Engineer: The target is mouse TLD domain-containing protein 2 (Tldc2): MEDTLSGEEGEEEEEEEPAPAPAPQDPVEPQLTEASQVLGASEIKQLSLHLPPRVTGHPWSLVFCTSRDGFSLRRLYRQMEGHSGPVLLLLRDQDGQMFGAFSSSAIRLSKGFYGTGETFLFSFSPQLKVFKWTGHNSFFVKGDLDSLMMGSGSGQFGLWLDGDLYHGGSYPCATFNNEVLARREQFCIKELEAWVLS

The starting binder is a nanobody: EVQLLESGGGEVQPGGSLRLSCAASGFTFSYYQIHWYRQAPGKQREWVSTIYSGGSTQYAESVKGRFTISRDNAKNTLYLQMSSLRAEDTAVYYCAVDEMDSSKNMQSYWGQGTLVTVKP

Backbone model:
Amino acid sequence: MEDTLSGEEGEEEEEEEPAPAPAPQDPVEPQLTEASQVLGASEIKQLSLHLPPRVTGHPWSLVFCTSRDGFSLRRLYRQMEGHSGPVLLLLRDQDGQMFGAFSSSAIRLSKGFYGTGETFLFSFSPQLKVFKWTGHNSFFVKGDLDSLMMGSGSGQFGLWLDGDLYHGGSYPCATFNNEVLARREQFCIKELEAWVLS
Amino acid sequence: EVQLLESGGGEVQPGGSLRLSCAASGFTFSYYQIHWYRQAPGKQREWVSTIYSGGSTQYAESVKGRFTISRDNAKNTLYLQMSSLRAEDTAVYYCAVDEMDSSKNMQSYWGQGTLVTVKP
Repeated sequence: MEDTLSGEEGEEEEEEEPAPAPAPQDPVEPQLTEASQVLGASEIKQLSLHLPPRVTGHPWSLVFCTSRDGFSLRRLYRQMEGHSGPVLLLLRDQDGQMFGAFSSSAIRLSKGFYGTGETFLFSFSPQLKVFKWTGHNSFFVKGDLDSLMMGSGSGQFGLWLDGDLYHGGSYPCATFNNEVLARREQFCIKELEAWVLS
Repeated sequence: EVQLLESGGGEVQPGGSLRLSCAASGFTFSYYQIHWYRQAPGKQREWVSTIYSGGSTQYAESVKGRFTISRDNAKNTLYLQMSSLRAEDTAVYYCAVDEMDSSKNMQSYWGQGTLVTVKP
């Protein structure tokens, strides 16, 4: 009489069911108001798992992209008017590398650094790497008229964008202890998108 | 007050050329990056080209190699030289500038536009 063990032995570990708390997979995948030209569905899903819980369930609304709105940081600031954030910046460079940042609040002109420790940098090469706040400083985001910086320390920026939104740079910085986000420290942008997640 | 006035639009056959001008006043022209945009009937306005204060330029992929943006700071005038025109270039063309207002908000100023029609 061979064992016709029923596959669900559920009973013997009932009390210590190390139930993987969530498995919220099928759950709410991000809803984008339009297709991204930077990330595909797989990348969007991977990145969404690292976003703070407060944005879960909110659609991603495209408020700026360089191919439609123009290669201009001043134009980005204009399109951010009226939004409080949070914001996801998605970049694809001329070498095809995908990277960017999550900002706890809107991208804006500022006198100094602002933001919170929810801010992070990320890259795909091709595996997603997320560079979260180290706690060493609070240099999250700084918006100058003709440059945008995220993450700093020792005179270098984790992500730096020129006013033309074509040239940029990335260096390891104390704020995020990040790797260089692109293939090289200096890069040229093929597409930049700004998404508001509220 | 910032004012922008486009001119030079008209009808042209495929493969033809046109030169658009944008006369600017009310700001120090040489300090600003200035843009061309276009809007075809029933479509969203789209970016065409930008020239920066230092003279460098950027173009939308759809016009790269066919359009040339330029500026004459002495005449406060922006230009768009269009060549190898195609039916899909038919649109109203606008020049635009973004300027920070006294409340530190970025404001966009647009001209009235000039119509370019490329006849089939």

How does it sit?

Analyst: The structures and binding outcomes are all computational estimates, with nothing measured. Numbering runs sequentially along each chain, without an antibody scheme.

The binder's framework residues Tyr37 and Trp47 lie along target Arg68 to Phe71, hydrogen bonding to the backbone. Gln33 in CDR1 bonds to target Ser72, while Tyr52 and Gln58 in CDR2 meet target Asp164 and Tyr166. Target Arg75 is surrounded by the binder's Tyr37, Asp98, Ser108 and Trp110, and Met106 in CDR3 rests against the same helix.

Engineer: What does Lys104Thr in CDR3 do?

Analyst: It gives a large predicted loss. Lysine only grazes target Leu109 and Lys111, yet the mutant has no reliable pose. Such light contacts don't explain that, though beta-branched threonine may restrict the loop's shape.

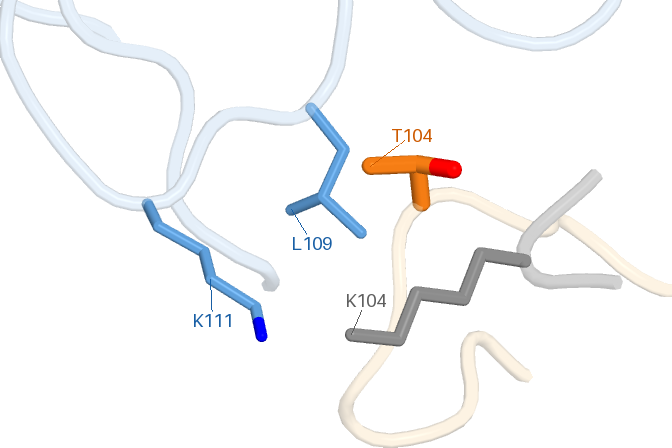
Lys104Thr near target Leu109 and Lys111, with the old side chain gray, the new one orange and target residues blue. Dashes in these pictures mark polar contacts in a single prediction; the text goes by what most predictions agree on, which may be fewer bonds.

Engineer: And Asp98Tyr, in the same loop?

Analyst: Predicted affinity is far lower than for the start. Aspartate lies against target Arg75 and forms a salt bridge with it, whereas the mutant cannot be placed with confidence. A bulky, neutral ring probably cannot replace that charge pairing.

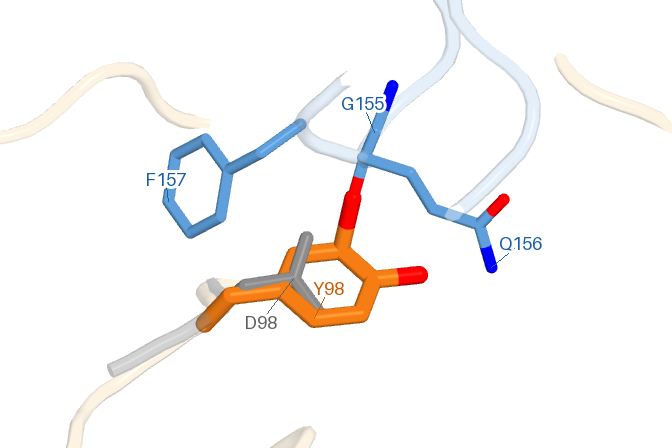
Asp98Tyr with target Gly155, Gln156 and Phe157, the old binder overlaid on the new pose.

Engineer: What about Lys104Gly?

Analyst: That is a large predicted gain, and this mutant becomes the current lead. Glycine merely brushes target Leu109, so no new contact accounts for it. It may allow a backbone turn that lysine tolerates and threonine resists.

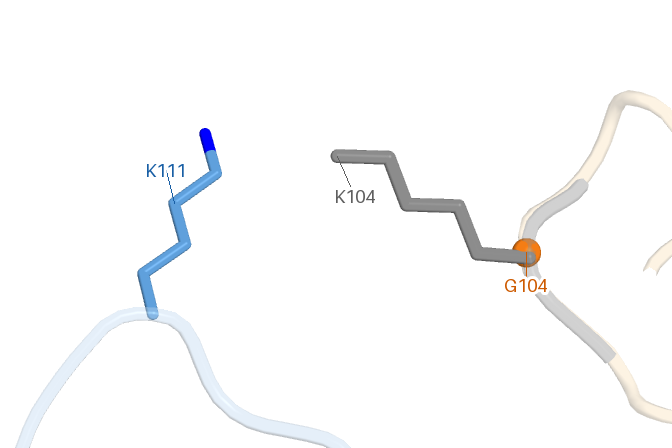
Lys104Gly beside target Lys111.

Engineer: With Gly104 in place, how does Gln107Tyr fare?

Analyst: Predicted binding is sharply reduced. This CDR3 glutamine has only marginal contact with target Arg78, but tyrosine leaves the binding pose uncertain. The contacts offer no clear reason.

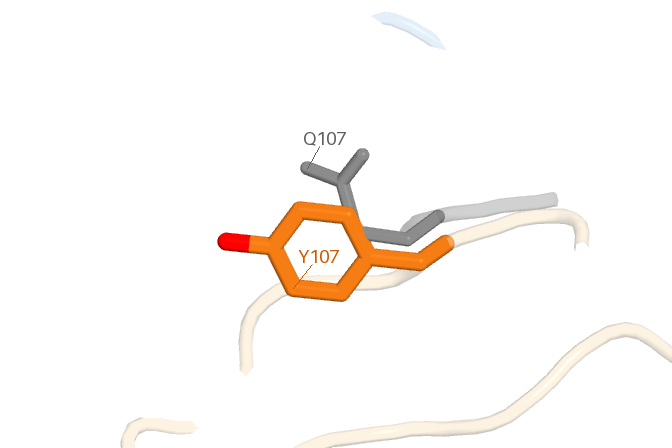
Gln107Tyr, with the old binder superimposed on the new pose.

Engineer: And Ser108Asp, next door?

Analyst: Predicted affinity decreases greatly. Serine hydrogen bonds to target Arg75, and no dependable pose emerges with aspartate. An acid might seem suited to an arginine-rich helix, but this spot may need a small, neutral hydroxyl, especially with binder Asp98 already paired to that arginine.

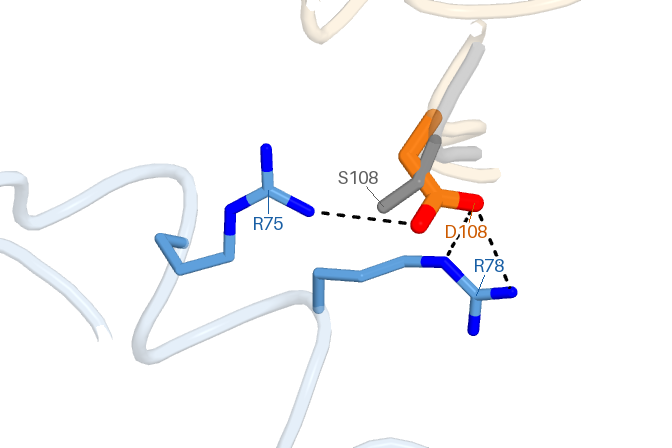
Ser108Asp with target Arg75 and Arg78.

Engineer: What happens with Met106Val in CDR3?

Analyst: It brings a large predicted loss. Methionine lies against target Arg74 and Arg78, and its backbone bonds to target Glu81. The valine mutant has no trustworthy placement, perhaps because the side chain is too short to reach across that surface.

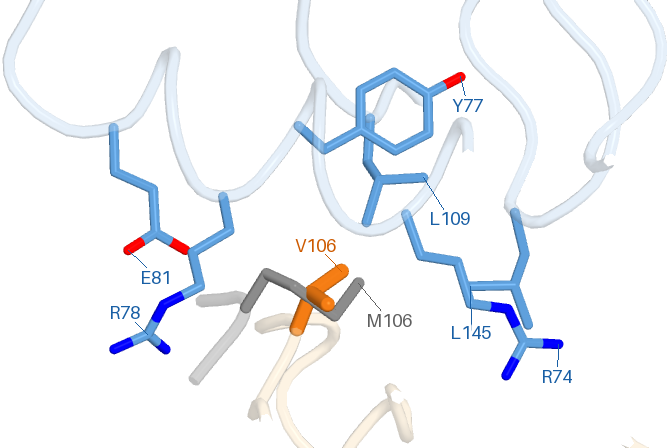
Met106Val among target Arg74, Tyr77, Arg78, Glu81, Leu109 and Leu145.

Engineer: And Met106Ile?

Analyst: Predicted binding is improved, so Ile106 joins Gly104 in the current lead. Isoleucine rests on target Leu109 and makes a backbone hydrogen bond to target Arg78, while binder Met100 gains contact with target Leu145. Being one carbon longer than valine may let it reach this hydrophobic patch.

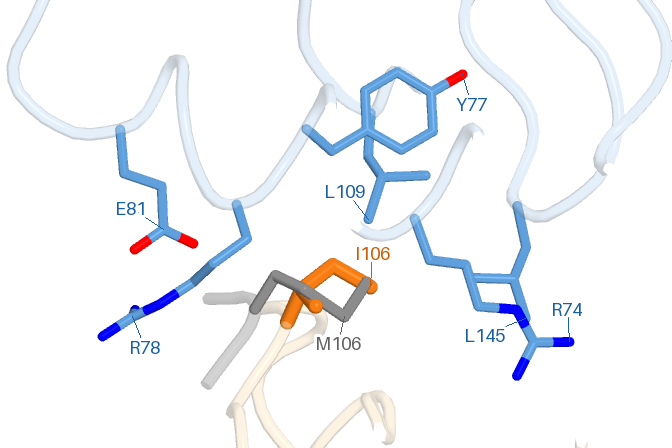
Met106Ile among target Arg74, Tyr77, Arg78, Glu81, Leu109 and Leu145.

Engineer: Over in CDR2, what does Gln58Asn do?

Analyst: Predicted affinity is higher, and the change is kept. Glutamine leans on target Tyr166, whereas the shorter asparagine only skims it and target Phe71. The lighter contact doesn't itself explain the gain.

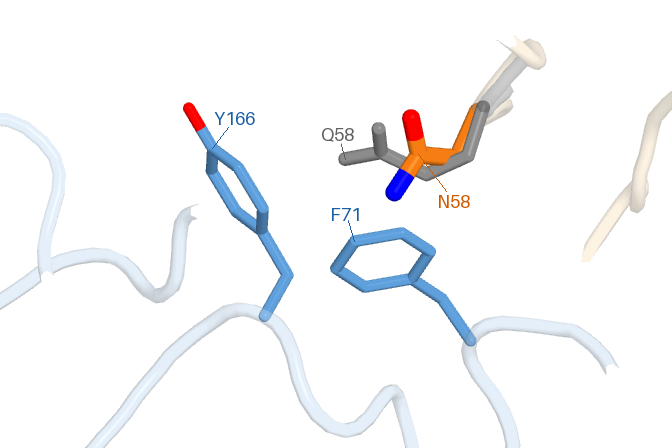
Gln58Asn beside target Phe71 and Tyr166.

Engineer: How about Gln33Trp in CDR1?

Analyst: Predicted affinity falls steeply. Glutamine hydrogen bonds to target Ser72, and with tryptophan the binder has no convincing pose. The large indole is probably a poor fit for this polar spot.

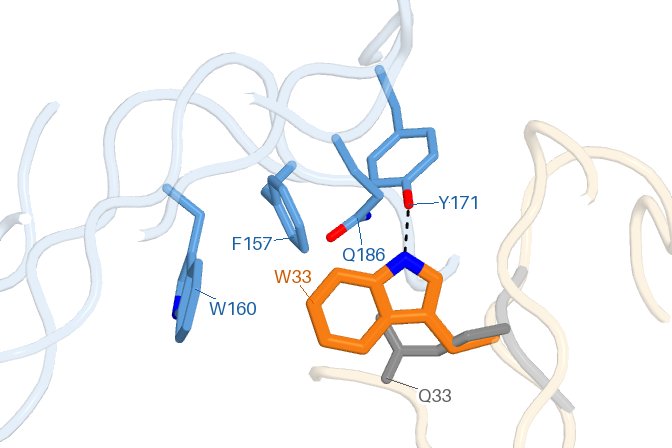
Gln33Trp with target Phe157, Trp160, Tyr171 and Gln186, the old binder overlaid on the new pose.

Engineer: What does Asn58Ser give?

Analyst: A large predicted loss against the current lead. Serine still grazes target Phe71 but no longer reaches Tyr166. Elsewhere, binder Tyr37 loses its packing against target Asp69, and binder Asp98 its packing against target Arg75. A backbone bond that Ile106 makes to target Glu81 in the lead also goes. Both amides do better than serine, so reaching Tyr166 may help seat the wider interface.

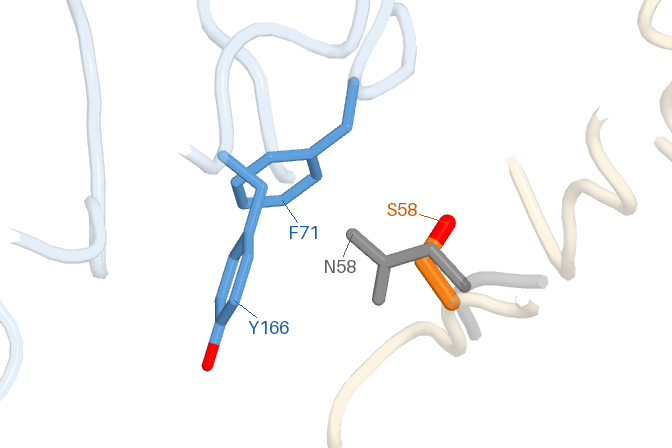
Asn58Ser beside target Phe71 and Tyr166.

Engineer: And Gln33Glu?

Analyst: Predicted affinity increases, making this mutant the current lead. Glutamate keeps the hydrogen bond to target Ser72. Binder Ser108 gains one to target Arg78, while Ile106 loses its backbone bond to target Glu81. Unlike tryptophan, glutamate preserves glutamine's shape, and its charge may suit the nearby arginine-rich helix.

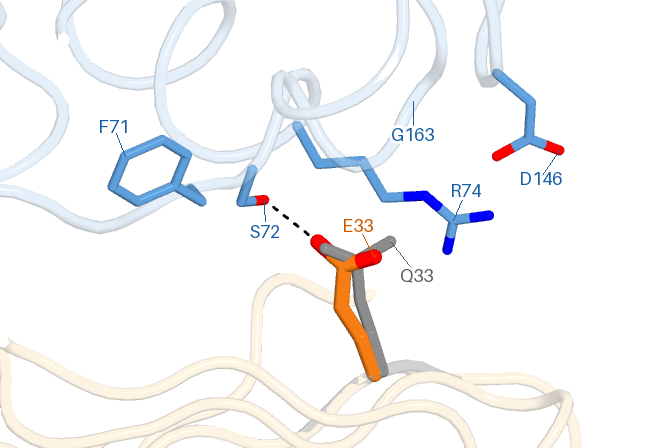
Gln33Glu with target Phe71, Ser72, Arg74, Asp146 and Gly163.

Engineer: How does Ile106Leu compare?

Analyst: Predicted binding is essentially unchanged, so isoleucine stays. In the current lead it nestles against target Arg74, Tyr77, Arg78 and Leu109. Leucine keeps those and adds target Leu145 and a backbone bond to Arg78, while binder Tyr32 and Asp98 pick up target Arg74. Extra contacts need not mean higher predicted affinity, and either isomer seems to fill the site adequately.

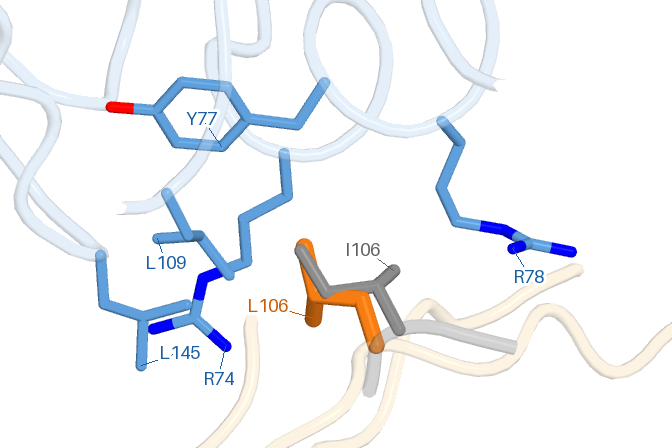
Ile106Leu among target Arg74, Tyr77, Arg78, Leu109 and Leu145.

Engineer: And Ile106Arg?

Analyst: Predicted affinity is much lower. Isoleucine's packing gives way to an unreliable pose. A positive charge is probably unwelcome beside target Arg74 and Arg78, and poorly matched to the nonpolar Leu109.

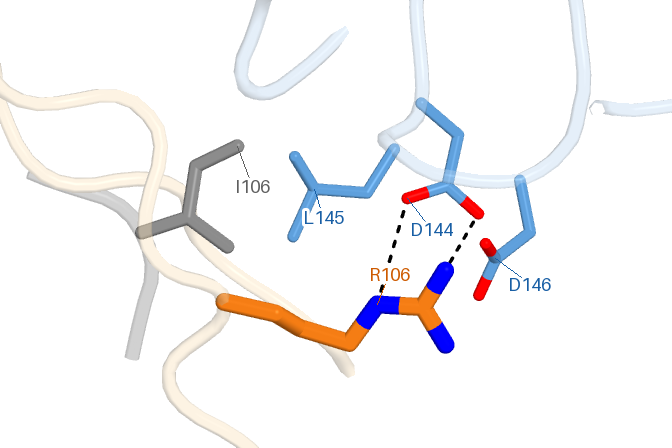
Ile106Arg with target Asp144, Leu145 and Asp146, the old binder overlaid on the new pose.

Engineer: What about Tyr52Asn in CDR2?

Analyst: Predicted binding is greatly reduced. Tyrosine hydrogen bonds to the backbone of target Phe71 and lies against target Asp164. Asparagine holds no consistent contact, presumably because it is too short. Binder Tyr37 and Trp110 gain packing against target Arg75, and Ser108 against target Arg78, but this doesn't compensate.

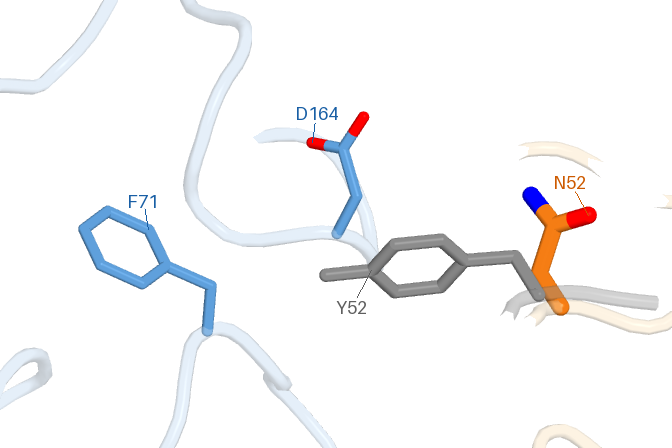
Tyr52Asn beside target Phe71 and Asp164.

Engineer: Which design comes out best overall?

Analyst: Gln33Glu/Gln58Asn/Lys104Gly/Met106Ile, which has a confidently modelled interface and a large predicted gain over the start. Its sequence is: EVQLLESGGGEVQPGGSLRLSCAASGFTFSYYEIHWYRQAPGKQREWVSTIYSGGSTNYAESVKGRFTISRDNAKNTLYLQMSSLRAEDTAVYYCAVDEMDSSGNIQSYWGQGTLVTVKP

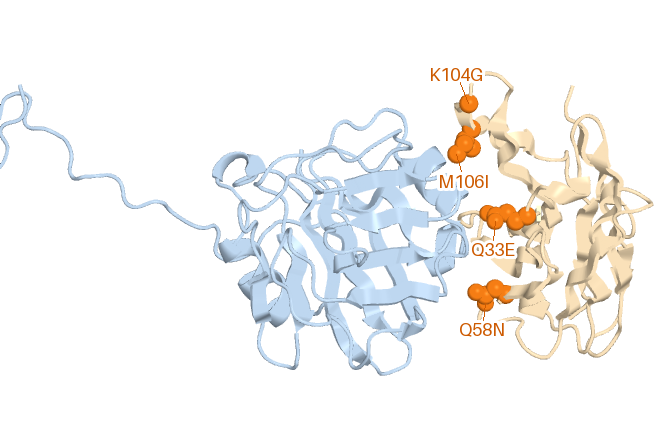
The whole final complex, with the target pale blue, the binder pale orange and the side chains that differ from the start as orange spheres.

Engineer: So what does this target want from a binder?

Analyst: The predictions favor polar partners for its arginine-rich helix: binder Asp98 for a salt bridge to target Arg75, and Ser108 for hydrogen bonds to target Arg75 and Arg78. At binder position 106 they favor isoleucine or leucine, lying between that helix and target Leu109, with Met100 covering target Leu145.

Along the neighboring stretch, they favor binder Glu33 facing target Ser72, and Tyr52 reaching target Phe71 and Asp164. Framework Tyr37 and Trp47 hold the target backbone at Asp69 and Arg68, though no mutant tests them. Glycine at binder position 104 and asparagine at 58 are preferred despite making little contact.

On the binder, the predictions argue against bulky aromatics at 33, 98 and 107, threonine at 104, aspartate at 108, valine or arginine at 106, and shortening to asparagine at 52 or serine at 58.